# A helical minibinder against a DUF934 domain-containing protein

The site on this DUF934 domain-containing protein from Gammaproteobacteria mixes aromatic side chains with arginines and aspartates, spread over helices and loops. A binder has to cover the rings with nonpolar groups of suitable shape while leaving the nearby charges either paired or in water.

Target sequence: MPKLVKEGAVAEDSWALIDAEADYPADAVAAGEQLILPLAQWLPRRDELLGQAHTGVWLGSKQAPVLLFGETLEDESESVEFDINQLPLIAIDFPVFSDGRGYSYARQLRERYGYKGELRAIGDVLRDQMYFYKRCGFSSFAVRSDRDAEVAATGIGDFSASYQAARDGSPAVLKSRHS

Starting minibinder, 63 residues: LEDALELIRLMFRTAERRGASEEGLRNFFVYMLDGFGIEDPEEVERAREEFERLLREYLRRRQ

Modelled complex:
């Protein structure tokens, strides 16, 4: 299980990530377990799950945030309205380090959709990219090993390329939306 | 803009270690600019110039 990095430190992770190919974990949901569901499982149950504060959703690299507001996995109409801040956690999958889509998705969630909750980077999350993930709106990071997580946490301020101390020292993760 | 330029440089260093296709790197560039909110045409062009310079060096080395 990957180690969670949050607020610059390794943290306890109470969330279980549900694989896209796994069966819907109905018993765990009913028991109130904190689960991060694939979009395909979350969309058909959106109204039910939004009434519970313990179910998150994750987006694959081909699943832009607009899909949260659709009827199906291909519906980009934004025809379904709900308060996105009812979601306790949204995660974005990076299938490989060089997939840039997650950076755009994070900014969209923060700026276009006003998401203020936990936004988590999962998948091929490299320690030396963590500063840049944070700049785009991510607030937590699932890193593969204890050694990698500890290095990532301590390296945020010391790494010359990606983990330099914040240039202004500000946690200015979000800018106002373009309007 | 400076953070976007630093990420571009880091991406090419990582690509030298792990490999990445030209198509993948070009797609990465477009999406990361959006993620950093780089919309000013002068800033976009400066980032593109740095990206293209590093891409040429990367492709030359893998010849």
């Amino acid at each position: 299980m990957p180690k969670l990095v949050k607020e610059g430190a390794v943290a306890e992770d109470s969330w279980a990530l549900i694989d896209a190919e796994a069966d819907y974990p109905a018993d765990a949901v009913a028991a109130g377990e904190q689960l991060i569901l694939p979009l395909a499982q979350w969309l058909p149950r959106r109204d039910e799950l939004l009434g519970q504060a313990h179910t998150g959703v994750w987006l694959g690299s081909k699943q832009a945030p607009v899909l949260l507001f659709g009827e199906t996995l291909e519906d980009e109409s934004e025809s379904v309205e709900f308060d996105i801040n009812q979601l306790p956690l949204i995660a974005i999958d990076f299938p490989v380090f060089s997939d840039g889509r997650g950076y755009s998705y994070a900014r969209q969630l923060r700026e276009r959709y006003g998401y203020k909750g936990e936004l988590r980077a999962i998948g091929d999350v490299l320690r030396d990219q963590m500063y840049f993930y944070k700049r785009c709106g991510f607030s937590s990071f699932a890193v593969r090993s204890d050694r990698d997580a500890e290095v990532a946490a301590t390296g945020i301020g010391d790494f010359s390329a990606s983990y330099q101390a914040a240039r202004d020292g500000s946690p200015a993760v979000l800018k106002s939306r373009h309007s | 803009l400076e953070d976007a330029l630093e990420l571009i440089r880091l991406m090419f260093r990582t690509a030298e270690r792990r490999g990445a296709s030209e198509e993948g790197l070009r797609n990465f560039f477009v999406y990361m600019l959006d993620g950093f909110g780089i919309e000013d045409p002068e800033e976009v062009e400066r980032a593109r110039e740095e990206f293209e310079r590093l891409l040429r060096e990367y492709l030359r080395r893998r010849q």

All structures and binding outcomes described here came from a model, and none was measured. A script chose the edits, and each trial was built on the best design so far and compared with it. Every residue named with a number of 96 or higher belongs to the target, and the rest belong to the binder.

## Helix 2 beside G100 and R101

Trial 1 made the edit Y31F in binder helix 2, where the tyrosine lay against the target's G100 and R101. Predicted binding was essentially unchanged, and Y31 was retained. Phenylalanine covered the same residues, suggesting that the ring made the contact and the hydroxyl added little.

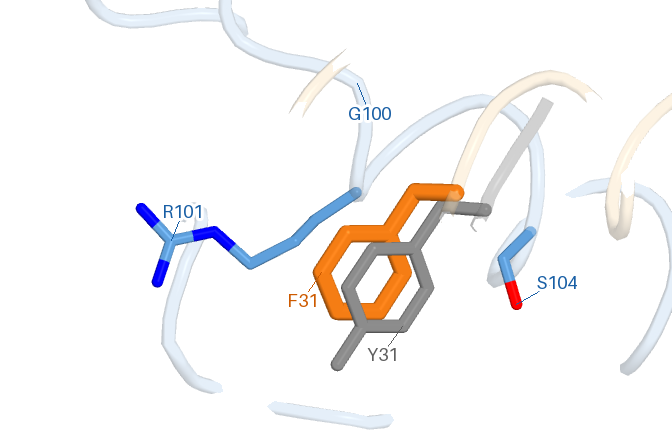
Y31F beside target residues G100, R101 and S104, with the old side chain in gray, the new one in orange and the target's residues in blue. Here and below, any dashes link polar atoms that lie close in one sampled model; the discussion ignores those that don't recur across predictions.

## Helix 1 along F132 and Q129

Trial 2 combined E6I, L10M and G19E. In helix 1, E6 rested on the target's F132 and L10 lay across D128, Q129 and F132, while G19, in the following loop, grazed F97. Computed binding went down, and the edits were dropped. I6 and E19 had the same partners as before, but M10 no longer reached Q129. Flexible methionine may have filled that spot less well than leucine, although the other edits could have contributed.

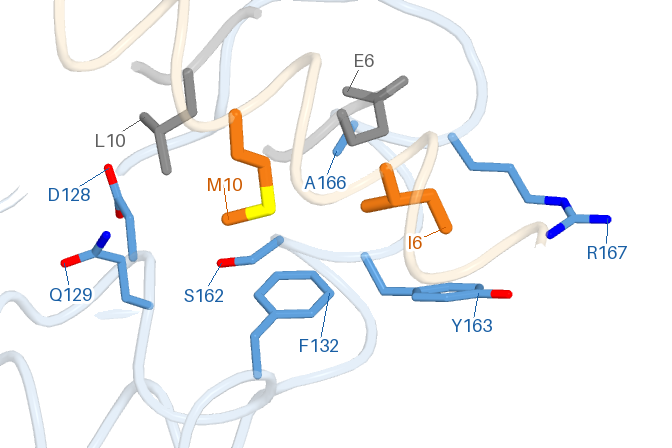
L10M and E6I, with target residues including D128, Q129 and F132.

Trial 3 brought together L10V, A15F and A20L. L10 contacted D128, Q129 and F132, A15 just brushed F97, and the loop residue A20 had no consistent partner. The modelled interface deteriorated severely, and nothing was kept. The variant could not be placed reliably on the target, so its contacts were unknown. A shorter side chain at 10 might have left a gap, or the larger ones at 15 and 20 might have crowded the F97 loop.

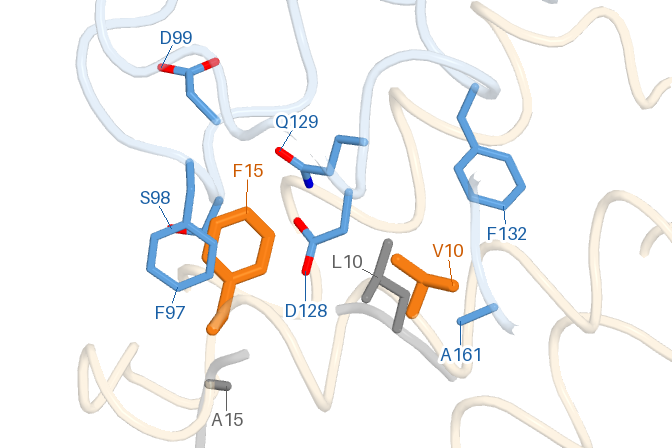
L10V and A15F laid onto the earlier design's pose, with target residues including F97, S98, Q129 and F132.

## Position 36 and the F132–C136 patch

In trial 4 the edit was F36N. This helix 2 phenylalanine sat against the target's F132, R135 and C136. Predicted binding was far weaker, and F36 stayed. No trustworthy pose emerged, but the likely cause was that a small polar amide could not replace a hydrophobic group over an aromatic ring, a cysteine and the stem of an arginine.

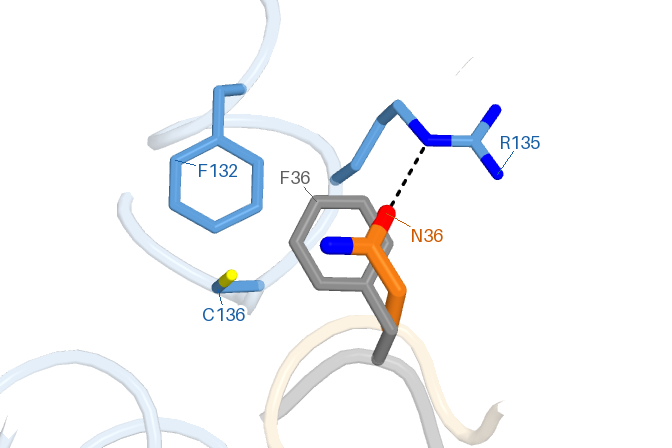
F36N with target residues F132, R135 and C136.

Trial 5 tested E2Q, L10I and F36Y. E2 had no regular contact with the target, L10 touched D128, Q129 and F132, and F36 covered F132, R135 and C136. The modelled interface deteriorated, and the set was discarded. Y36 kept its neighbours and added a hydrogen bond to the F132 backbone, Q2 remained unengaged, and I10 lost Q129. Elsewhere, the binder's F28 left S98, and both D34 and E39 lost their salt bridges to R107. The new hydrogen bond apparently did not offset these losses, which could not be traced to any one edit.

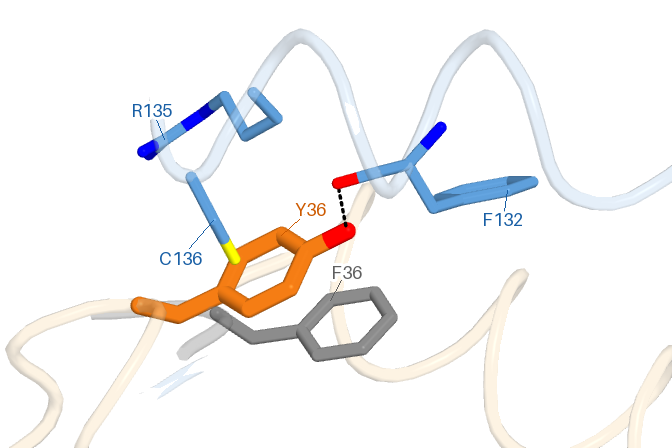
F36Y with target residues F132, R135 and C136.

## Position 11 and the F97 loop

Trial 6 changed one helix 1 residue, M11I, where methionine touched the target's F97 and S98. Computed binding went up sharply, and this variant became the best design so far. I11 contacted only F97, so the gain did not come from reaching more residues. Isoleucine branches close to the backbone and has few conformations, and it may have presented a firmer, better-fitting surface to the ring.

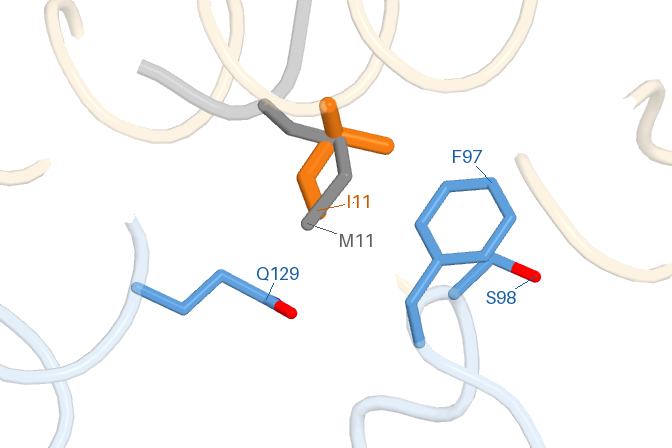
M11I with target residues F97, S98 and Q129.

## The helical face from S104 to C136

Trial 7 joined E6L, D34E and F36L. E6 touched the target's F132, and F36 lay on F132, R135 and C136. D34, in helix 2, sat against S104, hydrogen-bonded to it and shared a backbone hydrogen bond with R107. Predicted binding held about level, and the edits were not adopted. L6 reached Y163 as well as F132, E34 kept the S104 bond but lost the one with R107, and L36 retained only C136. Gains and losses may have cancelled. Still, leucine was tolerated at 36 in this combination, which suggested that nonpolar character mattered more there than aromaticity.

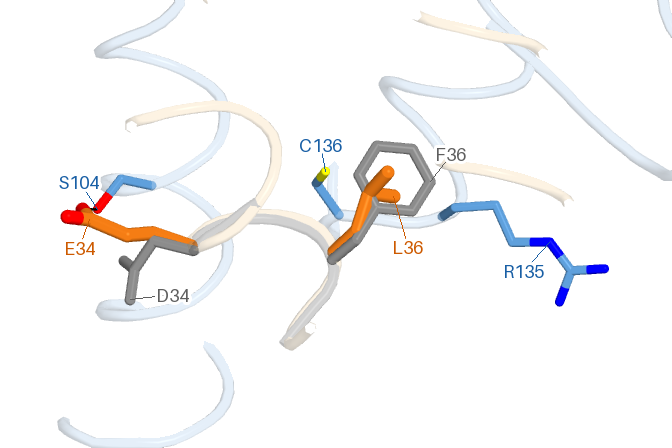
F36L and D34E with target residues S104, R135 and C136, the old binder laid onto the new pose.

## Helix 1 between D128 and F97

Trial 8 introduced L10F, A15V and R18N. L10 lay on the target's D128, Q129 and F132, A15 skimmed F97, and R18 rested against F97 while forming a salt bridge with D124. Computed binding went down, so all three were left behind. F10 extended to L126, V15 met F97 more fully and I11 picked up S98. However, N18 lost the salt bridge and most of its F97 contact, and the binder's F28 came away from S98 and Y103. Removing the arginine or shifting helix 2 could have outweighed the added packing.

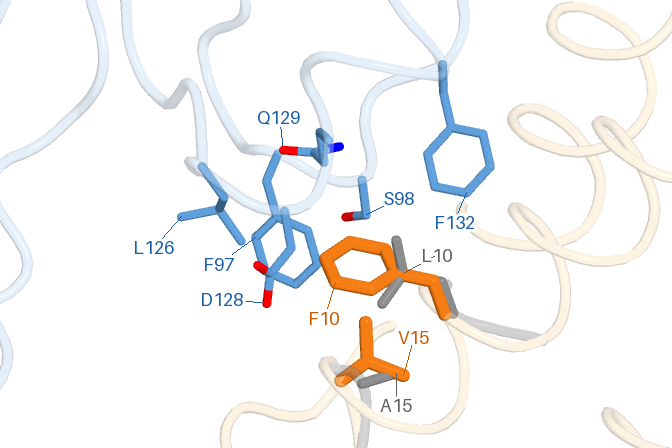
L10F and A15V, with target residues including F97, L126, Q129 and F132.

## Position 3 at Y131 and R135

Trial 9 made the edit D3Y near the start of helix 1. The aspartate touched the target's Y131 and F132, hydrogen-bonded to Y131 and formed a salt bridge with R135. Predicted binding was much weaker, and D3 was retained. Y3 still hydrogen-bonded to Y131 and lay against it and R135, but the salt bridge and the F132 contact were gone. A bulky neutral ring seemed a poor substitute for a compact negative charge beside arginine.

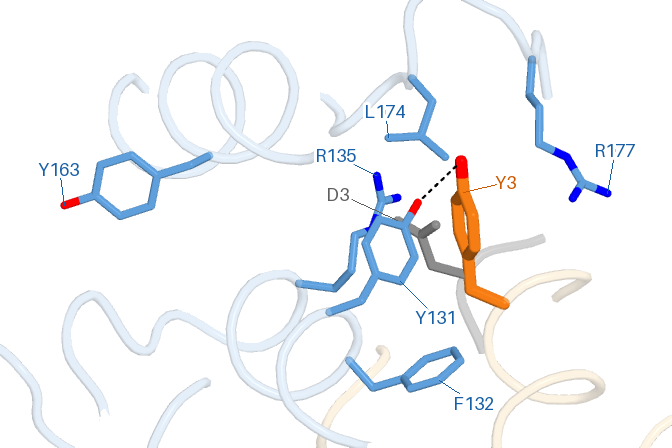
D3Y, with target residues including Y131, F132 and R135.

Trial 10 tried D3K, replacing the same partner of Y131, F132 and R135. The modelled interface deteriorated, and the aspartate again stayed. K3 lay along Y131 and R135 with neither the hydrogen bond nor the salt bridge, and brought a positive charge near the arginine. Both substitutions pointed to the value of the carboxylate, though the contacts did not explain why tyrosine cost more than lysine.

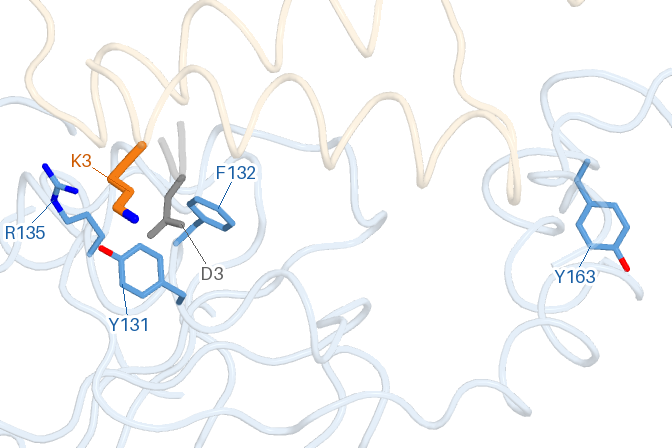
D3K with target residues Y131, F132, R135 and Y163.

## Position 34 at S104 and R107

Trial 11 combined I11L, A20M and D34Q. I11 rested on the target's F97, A20 lightly touched F97 and S98, and D34 had its hydrogen bonds with S104 and R107. Computed binding went down steeply, and none of the edits survived. M20 pressed against F97 and S98, but L11 lost consistent contact with the target and the R18 salt bridge to D124 disappeared. Q34 kept the S104 bond and lost the R107 bond. The disengagement of L11 fitted a preference for isoleucine's shape, although crowding by M20 or the lost charge at 34 could also have been responsible.

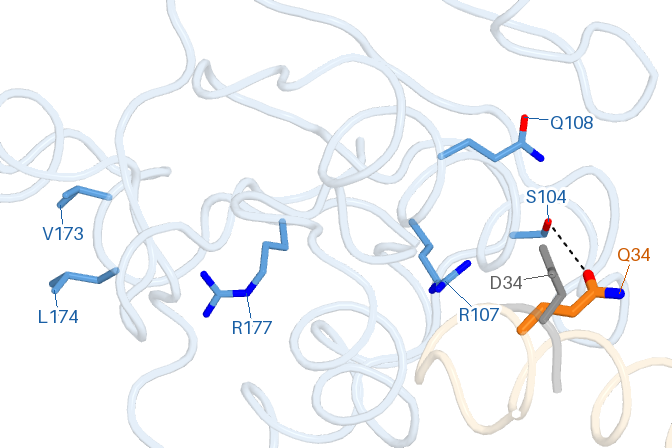
D34Q, with target residues including S104, R107 and Q108.

Trial 12 changed that position alone, with D34M replacing the hydrogen-bonding partner of S104 and R107. Predicted binding was weaker, and D34 remained. Methionine only grazed those residues and made neither bond. This polar spot probably needed a good hydrogen-bond acceptor, and the tolerance of glutamate in trial 7 was consistent with a preference for an acid near R107.

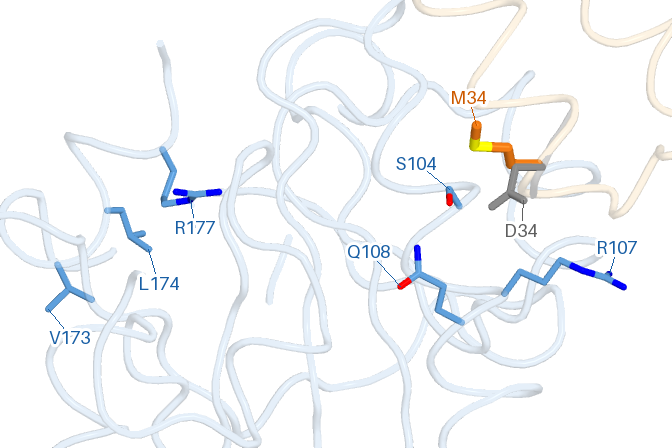
D34M, with target residues including S104, R107 and Q108.

## The rim and the outlying positions

Trial 13 made E6A, G24E and R46I, one in each helix. E6 touched the target's F132, G24 brushed S98, and R46 had no lasting target contact. The modelled interface improved, and all three edits entered the best design so far. A6 still met F132, E24 lightly touched V96 and S98, and I46 made no regular contact. These small differences did not explain the gain. Alanine favors helices and glycine destabilizes them, so the edits at 6 and 24 may have steadied the binder, but none was tested alone.

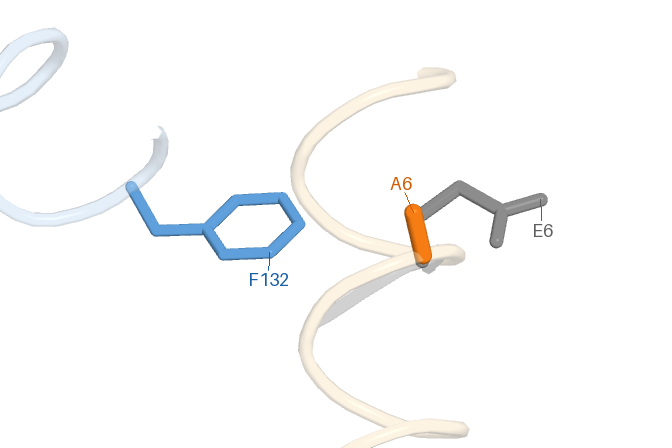
E6A with target residue F132.

Trial 14 tested V44I at a helix 3 position that did not engage the target. Computed binding hardly moved, and V44 was kept. Isoleucine also stayed out of the interface, where one extra carbon presumably mattered little.

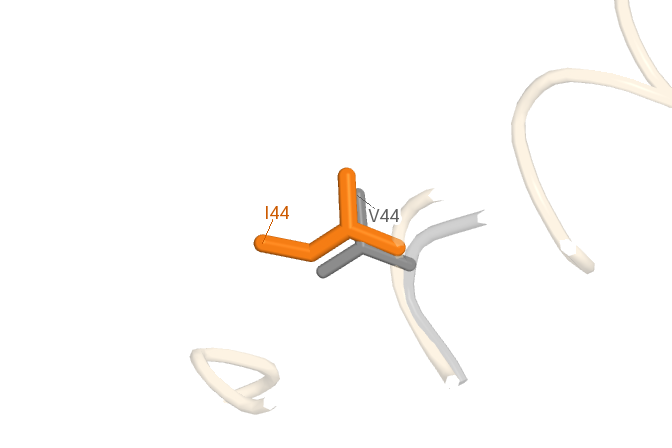
V44I, with no target residue close enough to be drawn.

In trial 15, L1M replaced the binder's first residue, which had no consistent target partner. Predicted binding was stronger, and M1 joined the best design so far. It had no consistent partner either, so the contacts offered no explanation for the improvement.

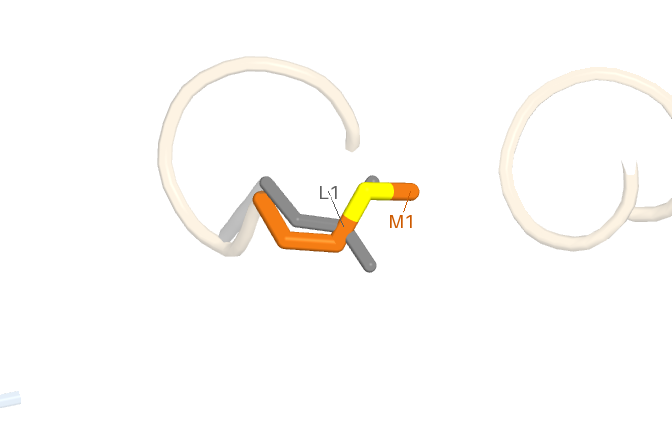
L1M with the old binder laid onto the new pose and no target residue near enough to be drawn.

Trial 16 applied A6R to the alanine touching the target's F132. The modelled interface was about as good as before, and A6 stayed. R6 kept the F132 contact, and the binder's D3 gained packing against R135. Since both a small side chain and a long charged one fitted, position 6 probably lay at an edge with room toward solvent.

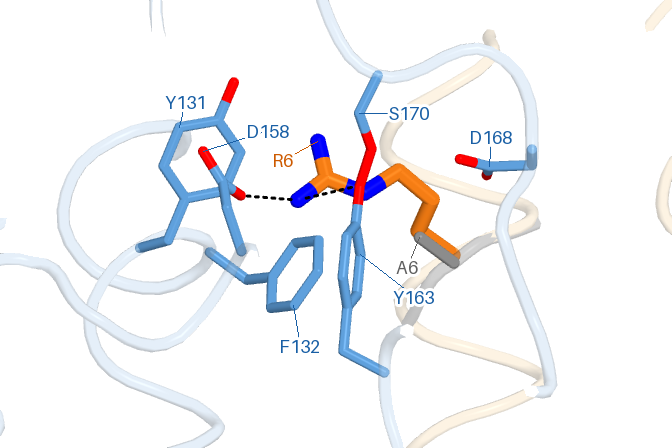
A6R, with target residues including Y131, F132 and Y163.

Trial 17 made the edit E2D, shortening a helix 1 side chain that had no regular target contact. Predicted binding showed no real change, and E2 was retained. D2 was likewise unengaged and carried the same charge, which probably accounted for the result.

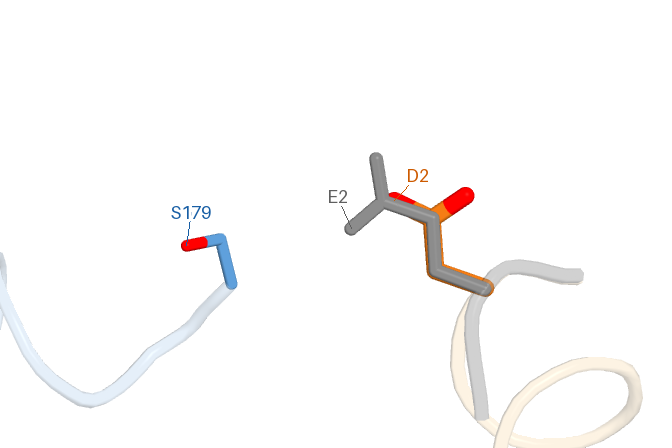
E2D with target residue S179.

## The whole interface

The best design overall came from trial 15 and carried L1M, E6A, M11I, G24E and R46I. Its predicted binding was far stronger than that of the starting design, and its interface was modelled with confidence.

Final sequence: MEDALALIRLIFRTAERRGASEEELRNFFVYMLDGFGIEDPEEVEIAREEFERLLREYLRRRQ

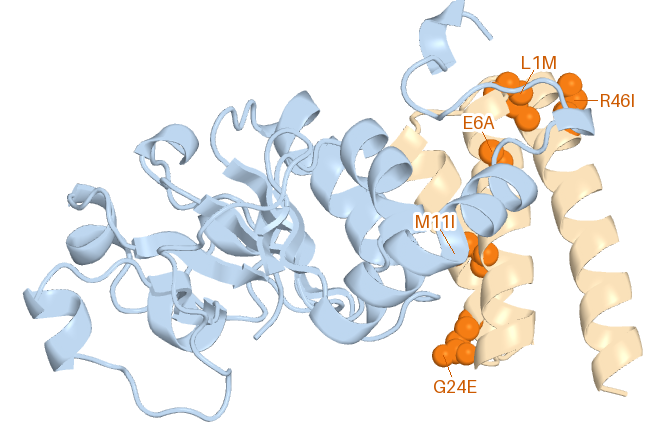
The final complex, with the target in pale blue, the binder in pale orange and the side chains that differ from the start as orange spheres.

The predictions favored a nonpolar centre covering the target's F97, Y103 and F132. Isoleucine at binder position 11, against F97, gave the largest gain from a single edit, and T14, A15 and R18 also met that ring. Position 36 needed a sizeable hydrophobic side chain near C136, with phenylalanine retained and leucine tolerated in combination. Leucine remained the choice at 10, although its alternatives were only tried alongside other edits. L7 and F28 covered Y103 but were never varied, and either tyrosine or phenylalanine served at 31.

Around that centre, the predictions favored matched polar partners: aspartate at 3 for the target's Y131 and R135, and an acid at 34 for S104 and R107. The final model also paired the binder's R18 with D124 and E39 with R107, though neither pair was tested alone. Position 6 was permissive. The changes to avoid were a bulky neutral or positive residue at 3, a nonpolar one at 34, a small polar one at 36, and combinations that added contacts while breaking existing salt bridges.